Target, a bacterial DUF3024 domain-containing protein: MAVYKGIYGHQRYVPCDMITRCYEPREEKVAFTEIETHKIRKLVGMLCQKRSPEHIRDKLRCEYRIQNQDVIIFEVRPQWNNPSEETWAPFAKLKFIRSKNHWRLFWQRADMKWHKYGPLDSSRSLEELVAEIDADTHGCFFG

Starting minibinder: ELEIYSVENTLIIEYKGRIFRSGFRASGEEREKALREFYEALKEFQETGDNTKLREFVKKYPDNISQSPDFKEFIKEVLQ

Predicted starting complex, target first:
Amino acid sequence: MAVYKGIYGHQRYVPCDMITRCYEPREEKVAFTEIETHKIRKLVGMLCQKRSPEHIRDKLRCEYRIQNQDVIIFEVRPQWNNPSEETWAPFAKLKFIRSKNHWRLFWQRADMKWHKYGPLDSSRSLEELVAEIDADTHGCFFG
Amino acid sequence: ELEIYSVENTLIIEYKGRIFRSGFRASGEEREKALREFYEALKEFQETGDNTKLREFVKKYPDNISQSPDFKEFIKEVLQ
Repeated sequence: MAVYKGIYGHQRYVPCDMITRCYEPREEKVAFTEIETHKIRKLVGMLCQKRSPEHIRDKLRCEYRIQNQDVIIFEVRPQWNNPSEETWAPFAKLKFIRSKNHWRLFWQRADMKWHKYGPLDSSRSLEELVAEIDADTHGCFFG
Repeated sequence: ELEIYSVENTLIIEYKGRIFRSGFRASGEEREKALREFYEALKEFQETGDNTKLREFVKKYPDNISQSPDFKEFIKEVLQ
């Protein structure tokens, strides 16, 4: 029952805007365009909805957030000792490299750090990376 | 008290107020087989209290099981 249980708000799983609003976002403040945002919502949002069926959504669901050029996917659950609060545990990150016009895929390991997803660490196709996350053939994202 | 949910080829387990994913690290056909075996072991435990299949599952897949604290605590509790 270490710091990763999600029993109550551990500092690594912040249920606030801290992940989506860094006071010092020094680089890559280029916002996604409306077309790009629509594509992200369609692909990543559908993935999260697919993995969050209604009958368990109040207990465990997937959400995503856009932060600069990153799309971060979270596992979200109520805190067991304070159900009015939620734990947001990041597990996948899609980073758009605008200068190269491609996406990179990261996953979070037990050390709570982002690591390149070796089986498919980049693609020009967001569709391909979302499909890879959904297939989860190596159990790195959903298990 | 044990509840088991199947979501997109993943098992989600609720036990004693905790909810967590199976977190199973396997590929391809072996993953599907392992998840089915795990589901059957969980159902037997849920319905009868018999943890024999759960114990055998853990022995069979020691390198593929989740390292998450919730999963480890669950296994410790149900295997006594």

All structures and binding outcomes here are computed predictions, not measurements.

## Design 1: Y5K+A26M

Mutant Y5K+A26M is predicted to show diminished target binding. Binder Y5, on the first strand, rests against target H55 and I56 and hydrogen-bonds to K59. Lysine only grazes H55 and brings a positive charge toward K59, a plausible cost. Loop residue 26 stays at the fringe as methionine, and the binder moves, losing I19's backbone hydrogen bond to target R77. Neither mutation is isolated.

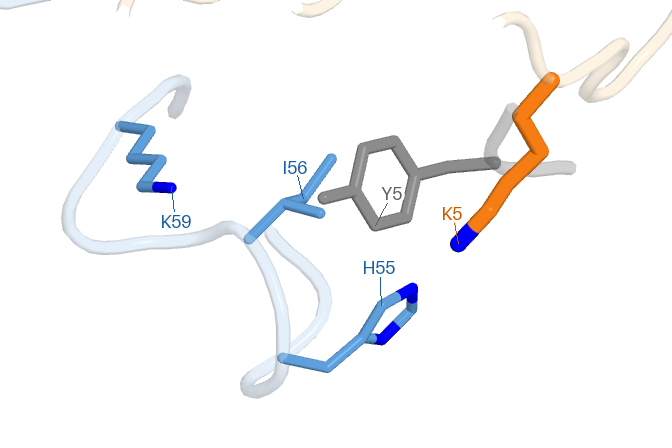
Y5K near target H55, I56 and K59, with the old side chain gray, the new one orange and target residues blue. Throughout, dashed lines are the polar contacts of just the one model drawn; a bond that most other predictions lack is treated as absent in the text.

## Design 2: E8P+E14R

The double substitution E8P+E14R weakens predicted binding. Binder loop residue E8 originally forms a salt bridge with target K50 and a backbone hydrogen bond to R51, while E14 on the second strand pairs with target K59. The variant cannot be placed reliably, so its contacts are unknown. Proline may distort the loop, and arginine may repel K59.

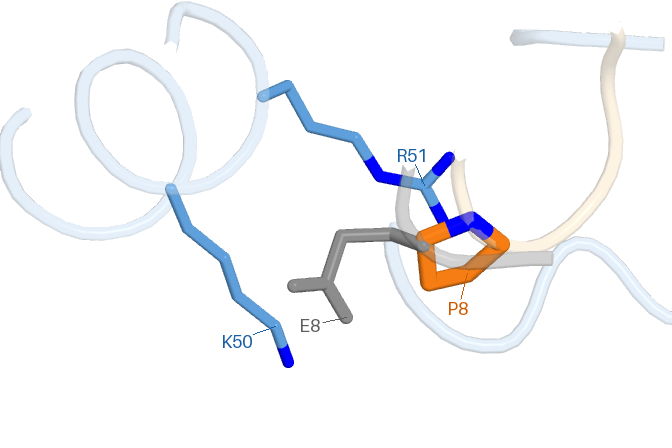
E8P laid onto the earlier design's pose, with target K50 and R51.

## Design 3: E8Q+R21M

For E8Q+R21M, the predicted outcome against the current lead is a loss, again with an uncertain binding mode. Binder R21, on the third strand, forms a salt bridge with target E75, hydrogen-bonds to the backbone of F141 and F142, and lies against F142. Methionine cannot supply those polar interactions, though E8Q also removes the charge facing target K50 and may contribute.

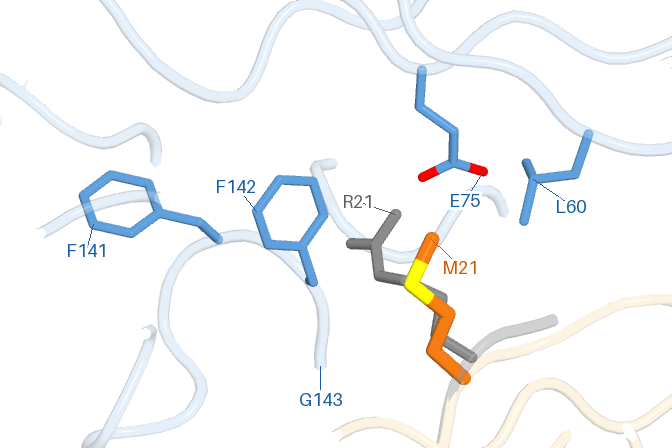
R21M with target L60, E75, F141, F142 and G143.

## Design 4: S6P

Mutant S6P shows enhanced binding in the prediction and becomes the current lead. Neither residue at this first-strand position holds a contact with the target, so the effect appears indirect, perhaps through a more constrained backbone. The binder resettles: N9 hydrogen-bonds to the backbone of target D134, T10 meets F142 and I12 meets I56, while R31 releases the backbone of G143.

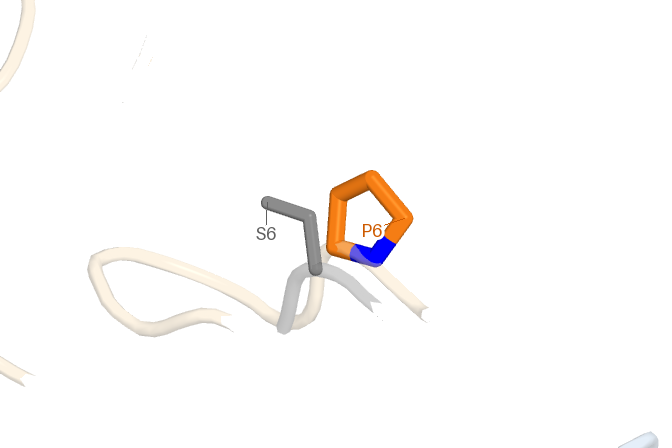
S6P, with no target residue close enough to be drawn.

## Design 5: S66V+L79F

The paired changes S66V+L79F leave predicted binding about as it is. Valine gives up the hydrogen bond from binder loop residue S66 to the backbone of target G143, and position 79 in the last helix is off the interface with either side chain. That bond looks dispensable. The lead is unchanged.

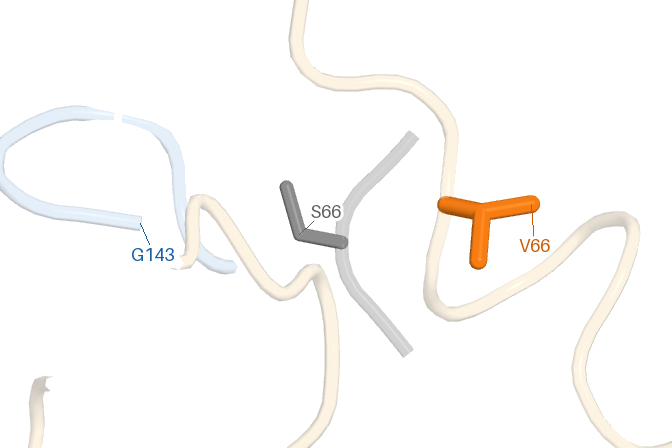
S66V with target G143.

## Design 6: S66Q

For S66Q, the computed outcome against the current lead is a wash. Glutamine also drops the bond to target G143, though binder R31 picks one up. Binder R18 reaches target W80, while N9 lets go of D134 and I12 of I56. These exchanges may cancel, and the mutation is not kept.

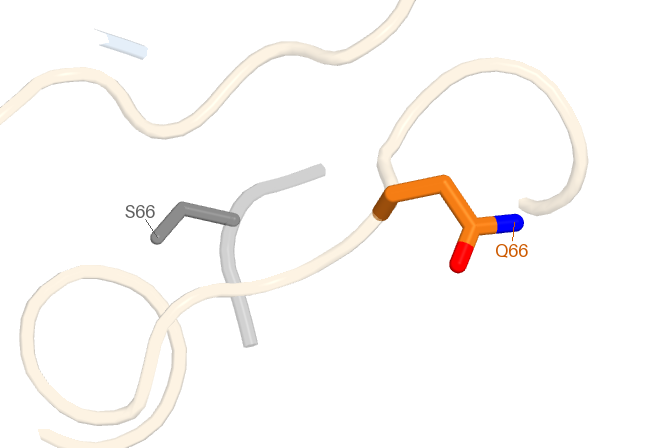
S66Q with the old binder laid onto the new pose and no target residue close enough to be drawn.

## Design 7: Y5L

Mutant Y5L is predicted to preserve target binding, and the lead keeps tyrosine. Leucine loses the hydrogen bond to target K59 but still covers H55 and I56 and adds P53. Together with design 1, this suggests that nonpolar bulk matters more here than the tyrosine hydroxyl.

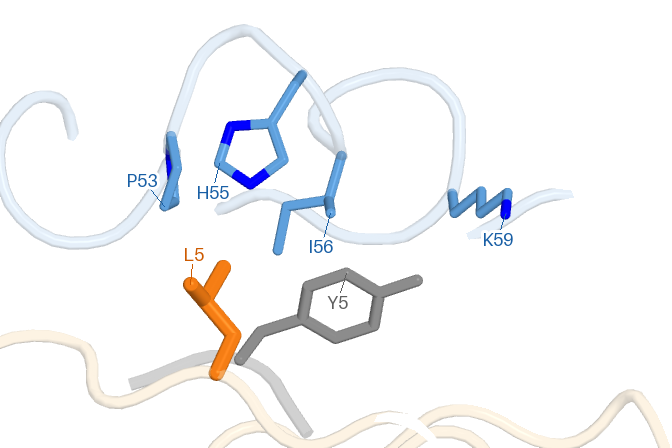
Y5L with target P53, H55, I56 and K59.

## Design 8: I13Y+S66V

The combination I13Y+S66V strengthens predicted binding and is carried forward. Neither second-strand Y13 nor loop V66 contacts the target consistently in this model. The binder repositions, with T10 and S22 hydrogen-bonding to the backbone of target G143 and R18 meeting W80, while A26 loses its backbone bond to T137. S66V brings no gain in design 5, which hints at a role for Y13, but I13Y is never tested alone.

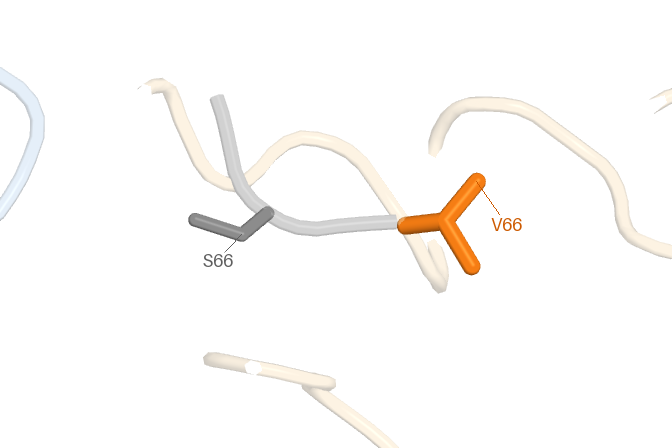
S66V with the old binder laid onto the new pose and no target residue close enough to be drawn.

## Design 9: I75L

For I75L, the predicted outcome against the current lead is a large loss. Binder position 75, in the last helix, stays clear of the target before and after, so the contacts do not explain the result. The different branching of leucine may disturb the binder's own packing.

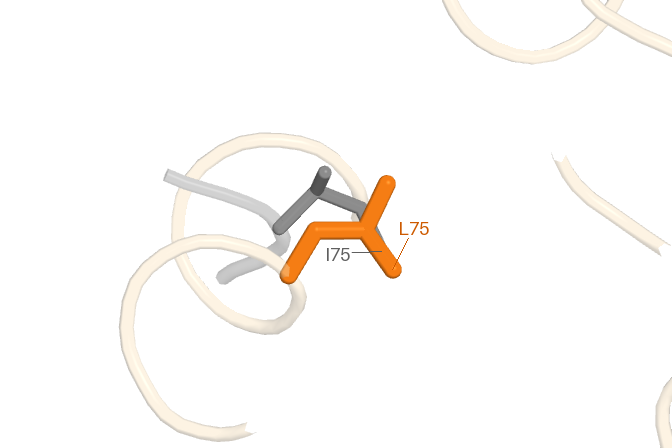
I75L, with no target residue close enough to be drawn.

## Design 10: F24S

Mutant F24S is predicted to bind the target less well. Binder loop residue F24 only brushes target H138, G139 and G143, and serine keeps just a trace of the G139 contact. The binder shifts, T10 and S22 lose their bonds to target G143, and I19 loses its packing against R77. The large ring may support the loop more than it grips the target.

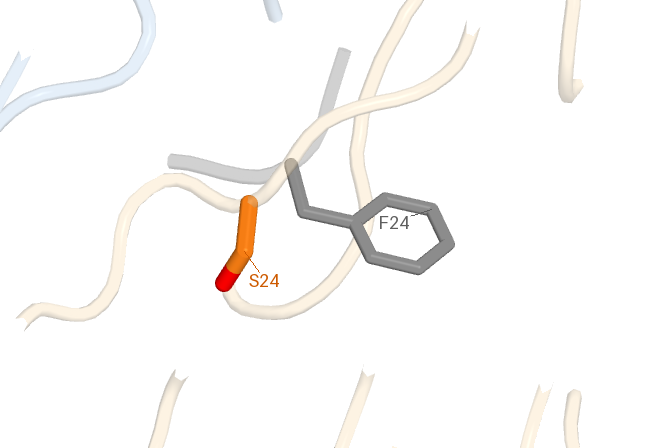
F24S with the old binder laid onto the new pose and no target residue close enough to be drawn.

## Design 11: A34I+L54I

The helix substitutions A34I+L54I weaken predicted binding. Neither position, in the binder's first and second helices respectively, engages the target. Even so, binder N9 and T10 lose hydrogen bonds to the backbone of target A135 and G143. Isoleucine, branched close to the backbone, may fit poorly at either site and alter how the strands are presented.

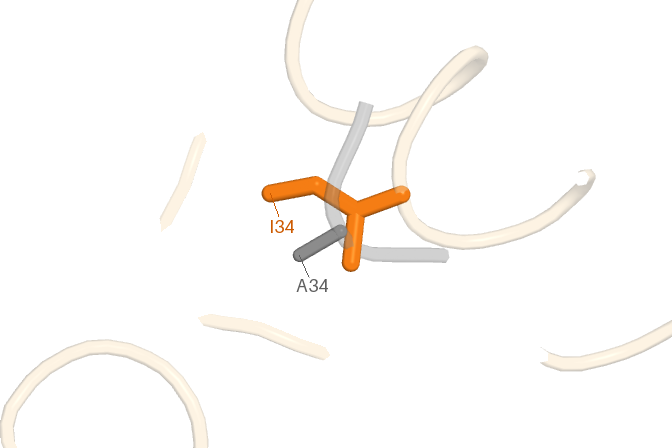
A34I, with no target residue close enough to be drawn.

## Design 12: F24M

For F24M, the modelled outcome against the current lead is a wash, and F24 stays. Methionine keeps the same glancing contacts with target H138, G139 and G143, although binder R31 slips off G143. Given the loss with serine, this position seems to need a sizeable hydrophobic side chain, not necessarily an aromatic one.

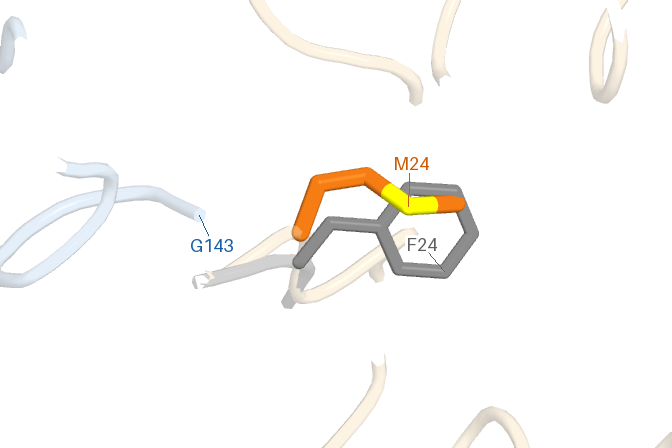
F24M with target G143.

## Design 13: E8S+E47K

Mutant E8S+E47K shows enhanced predicted binding and becomes the current lead. Binder S8 gives up the salt bridge to target K50 and the backbone bond to R51, and simply nestles against R51. Position 47, in the first helix, remains off the interface. In the adjusted pose, binder T10 lies against target F142, R21 against E75 and R25 against H138, while T10 and S22 release G143. A smaller residue 8 may allow this seating, but K47 could also contribute.

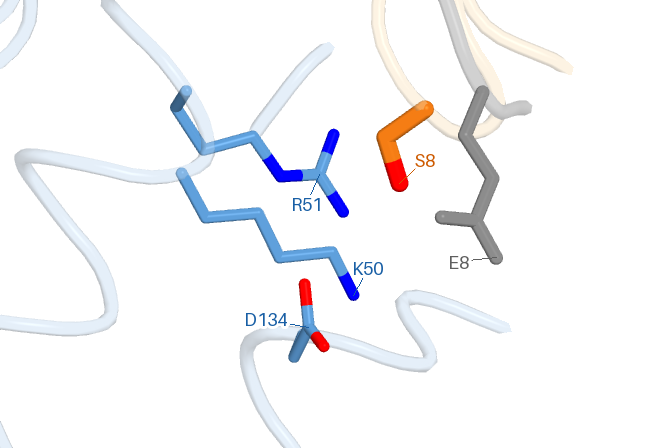
E8S with target K50, R51 and D134.

## Design 14: V7I+S8E

The adjacent changes V7I+S8E weaken predicted binding. On the binder's first strand, V7 fits against target R51, P53 and I56, whereas isoleucine keeps only P53 and I56. The restored E8 touches target K50 and R51 without recovering its salt bridge, and binder T10, R25 and A26 lose F142, H138 and T137 respectively. Extra bulk at either position may unseat the binder.

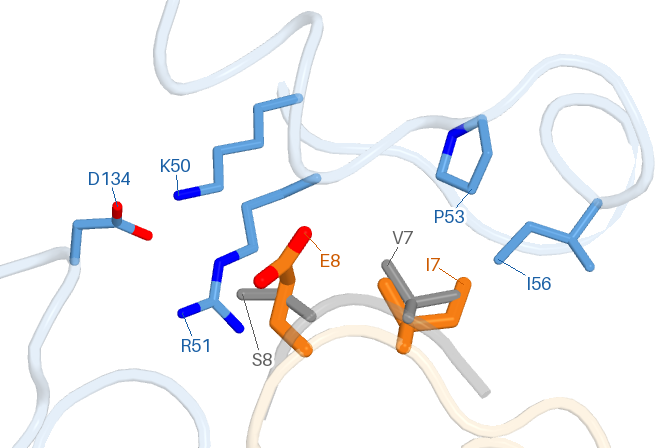
V7I and S8E with target K50, R51, P53, I56 and D134.

## Design 15: V7Y+R21K

For V7Y+R21K, the predicted outcome against the current lead is a large loss. Binder Y7 adds hydrogen bonds to the backbone of target K50 and R51 but leaves I56. Binder K21 keeps the salt bridge to target E75 and touches L60, yet loses the F142 packing and the backbone bonds to F141 and F142. Charge alone probably cannot replace arginine's broad hydrogen-bonding group, although the bulky tyrosine may share the cost.

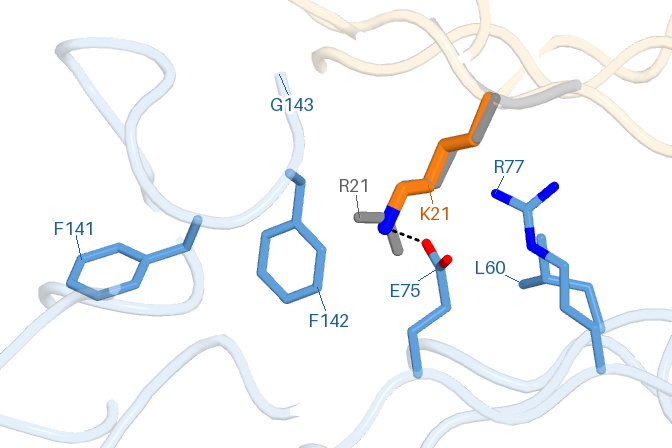
R21K with target L60, E75, R77, F141, F142 and G143.

## Design 16: A26G+S27F

Mutant A26G+S27F shows diminished binding in the prediction. The backbone hydrogen bond from binder loop residue 26 moves from target T137 to H138, and F27 loses serine's faint touch on T137. Binder N9 releases target D134, and R21 ends up near the like-charged R77. Glycine's flexibility or phenylalanine's size may change how the loop sits.

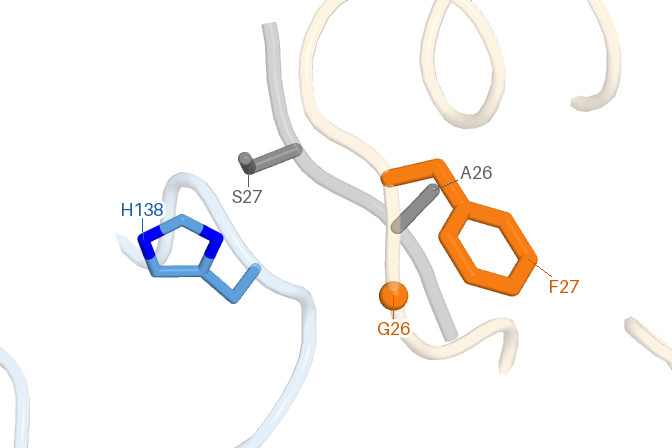
A26G and S27F with target H138, the old binder laid onto the new pose.

## Design 17: V7I+K76E

The double substitution V7I+K76E greatly weakens predicted binding. As in design 14, binder I7 misses target R51, and here S8 loses it too. Binder Y5 and R21 also lose their packing against target K59 and E75. Position 76, in the last helix, is away from the target, so any effect of its charge reversal is probably indirect. The contacts do not clearly explain the size of the drop.

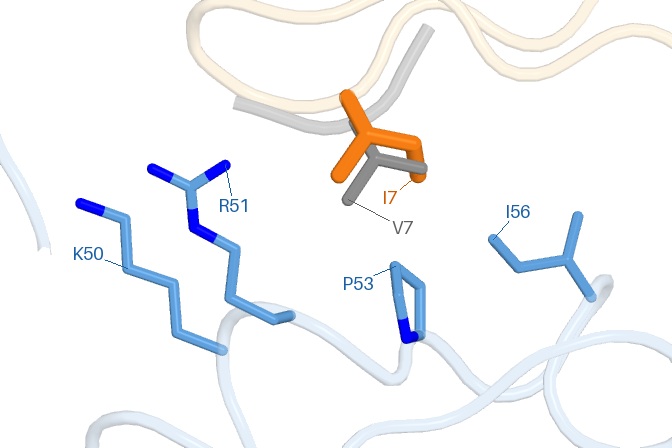
V7I with target K50, R51, P53 and I56.

## The resulting binder

The best overall is design 13, carrying S6P+E8S+I13Y+E47K+S66V. It is predicted to bind far better than the starting binder, with a confidently modelled interface.

Final sequence: ELEIYPVSNTLIYEYKGRIFRSGFRASGEEREKALREFYEALKEFQKTGDNTKLREFVKKYPDNIVQSPDFKEFIKEVLQ

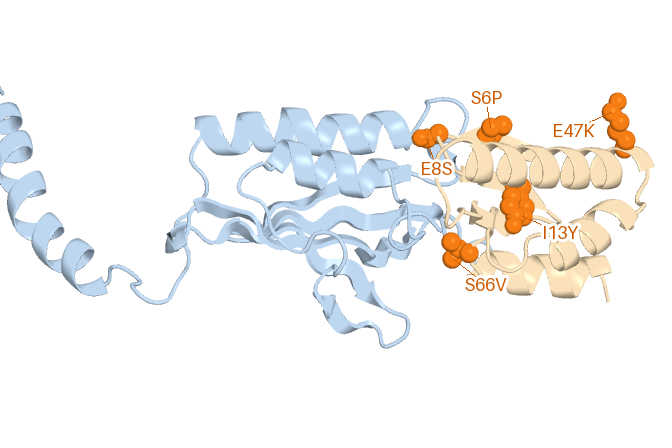
The whole final complex, with the target pale blue, the binder pale orange and side chains that differ from the start as orange spheres.

## What the predictions favor

Against target R51, P53, H55 and I56, the predictions favor nonpolar bulk at binder position 5, either tyrosine or leucine, and a compact valine at 7. The best design follows these with S8 beside target R51 and N9 hydrogen-bonding to R51 and the backbone of D134 and A135. A salt bridge to target K50 is not required.

They also favor keeping binder R21, which joins target E75 to the backbone of F141 and F142, with T10 resting against F142. Acidic binder residues E14 and D70 pair with target K59 and R77, while hydrophobic I19 covers K59 and L60 and bonds through its backbone to R77. Binder R25, A26, R31 and V66 line the target stretch from A135 to G143, largely through backbone bonds and close packing. Many of these positions are never varied alone, so their roles are inferred from the modelled contacts.

Away from direct contact, the predictions favor P6, I75 and a large hydrophobic residue at 24, with Y13 and K47 supported only as members of pairs. Avoid I75L and F24S, each of which lowers predicted binding by itself. Be wary of positive charges facing target K59, larger residues at binder position 7, replacements for R21, and the pairs A26G+S27F and A34I+L54I, all of which appear only in designs predicted to bind more weakly.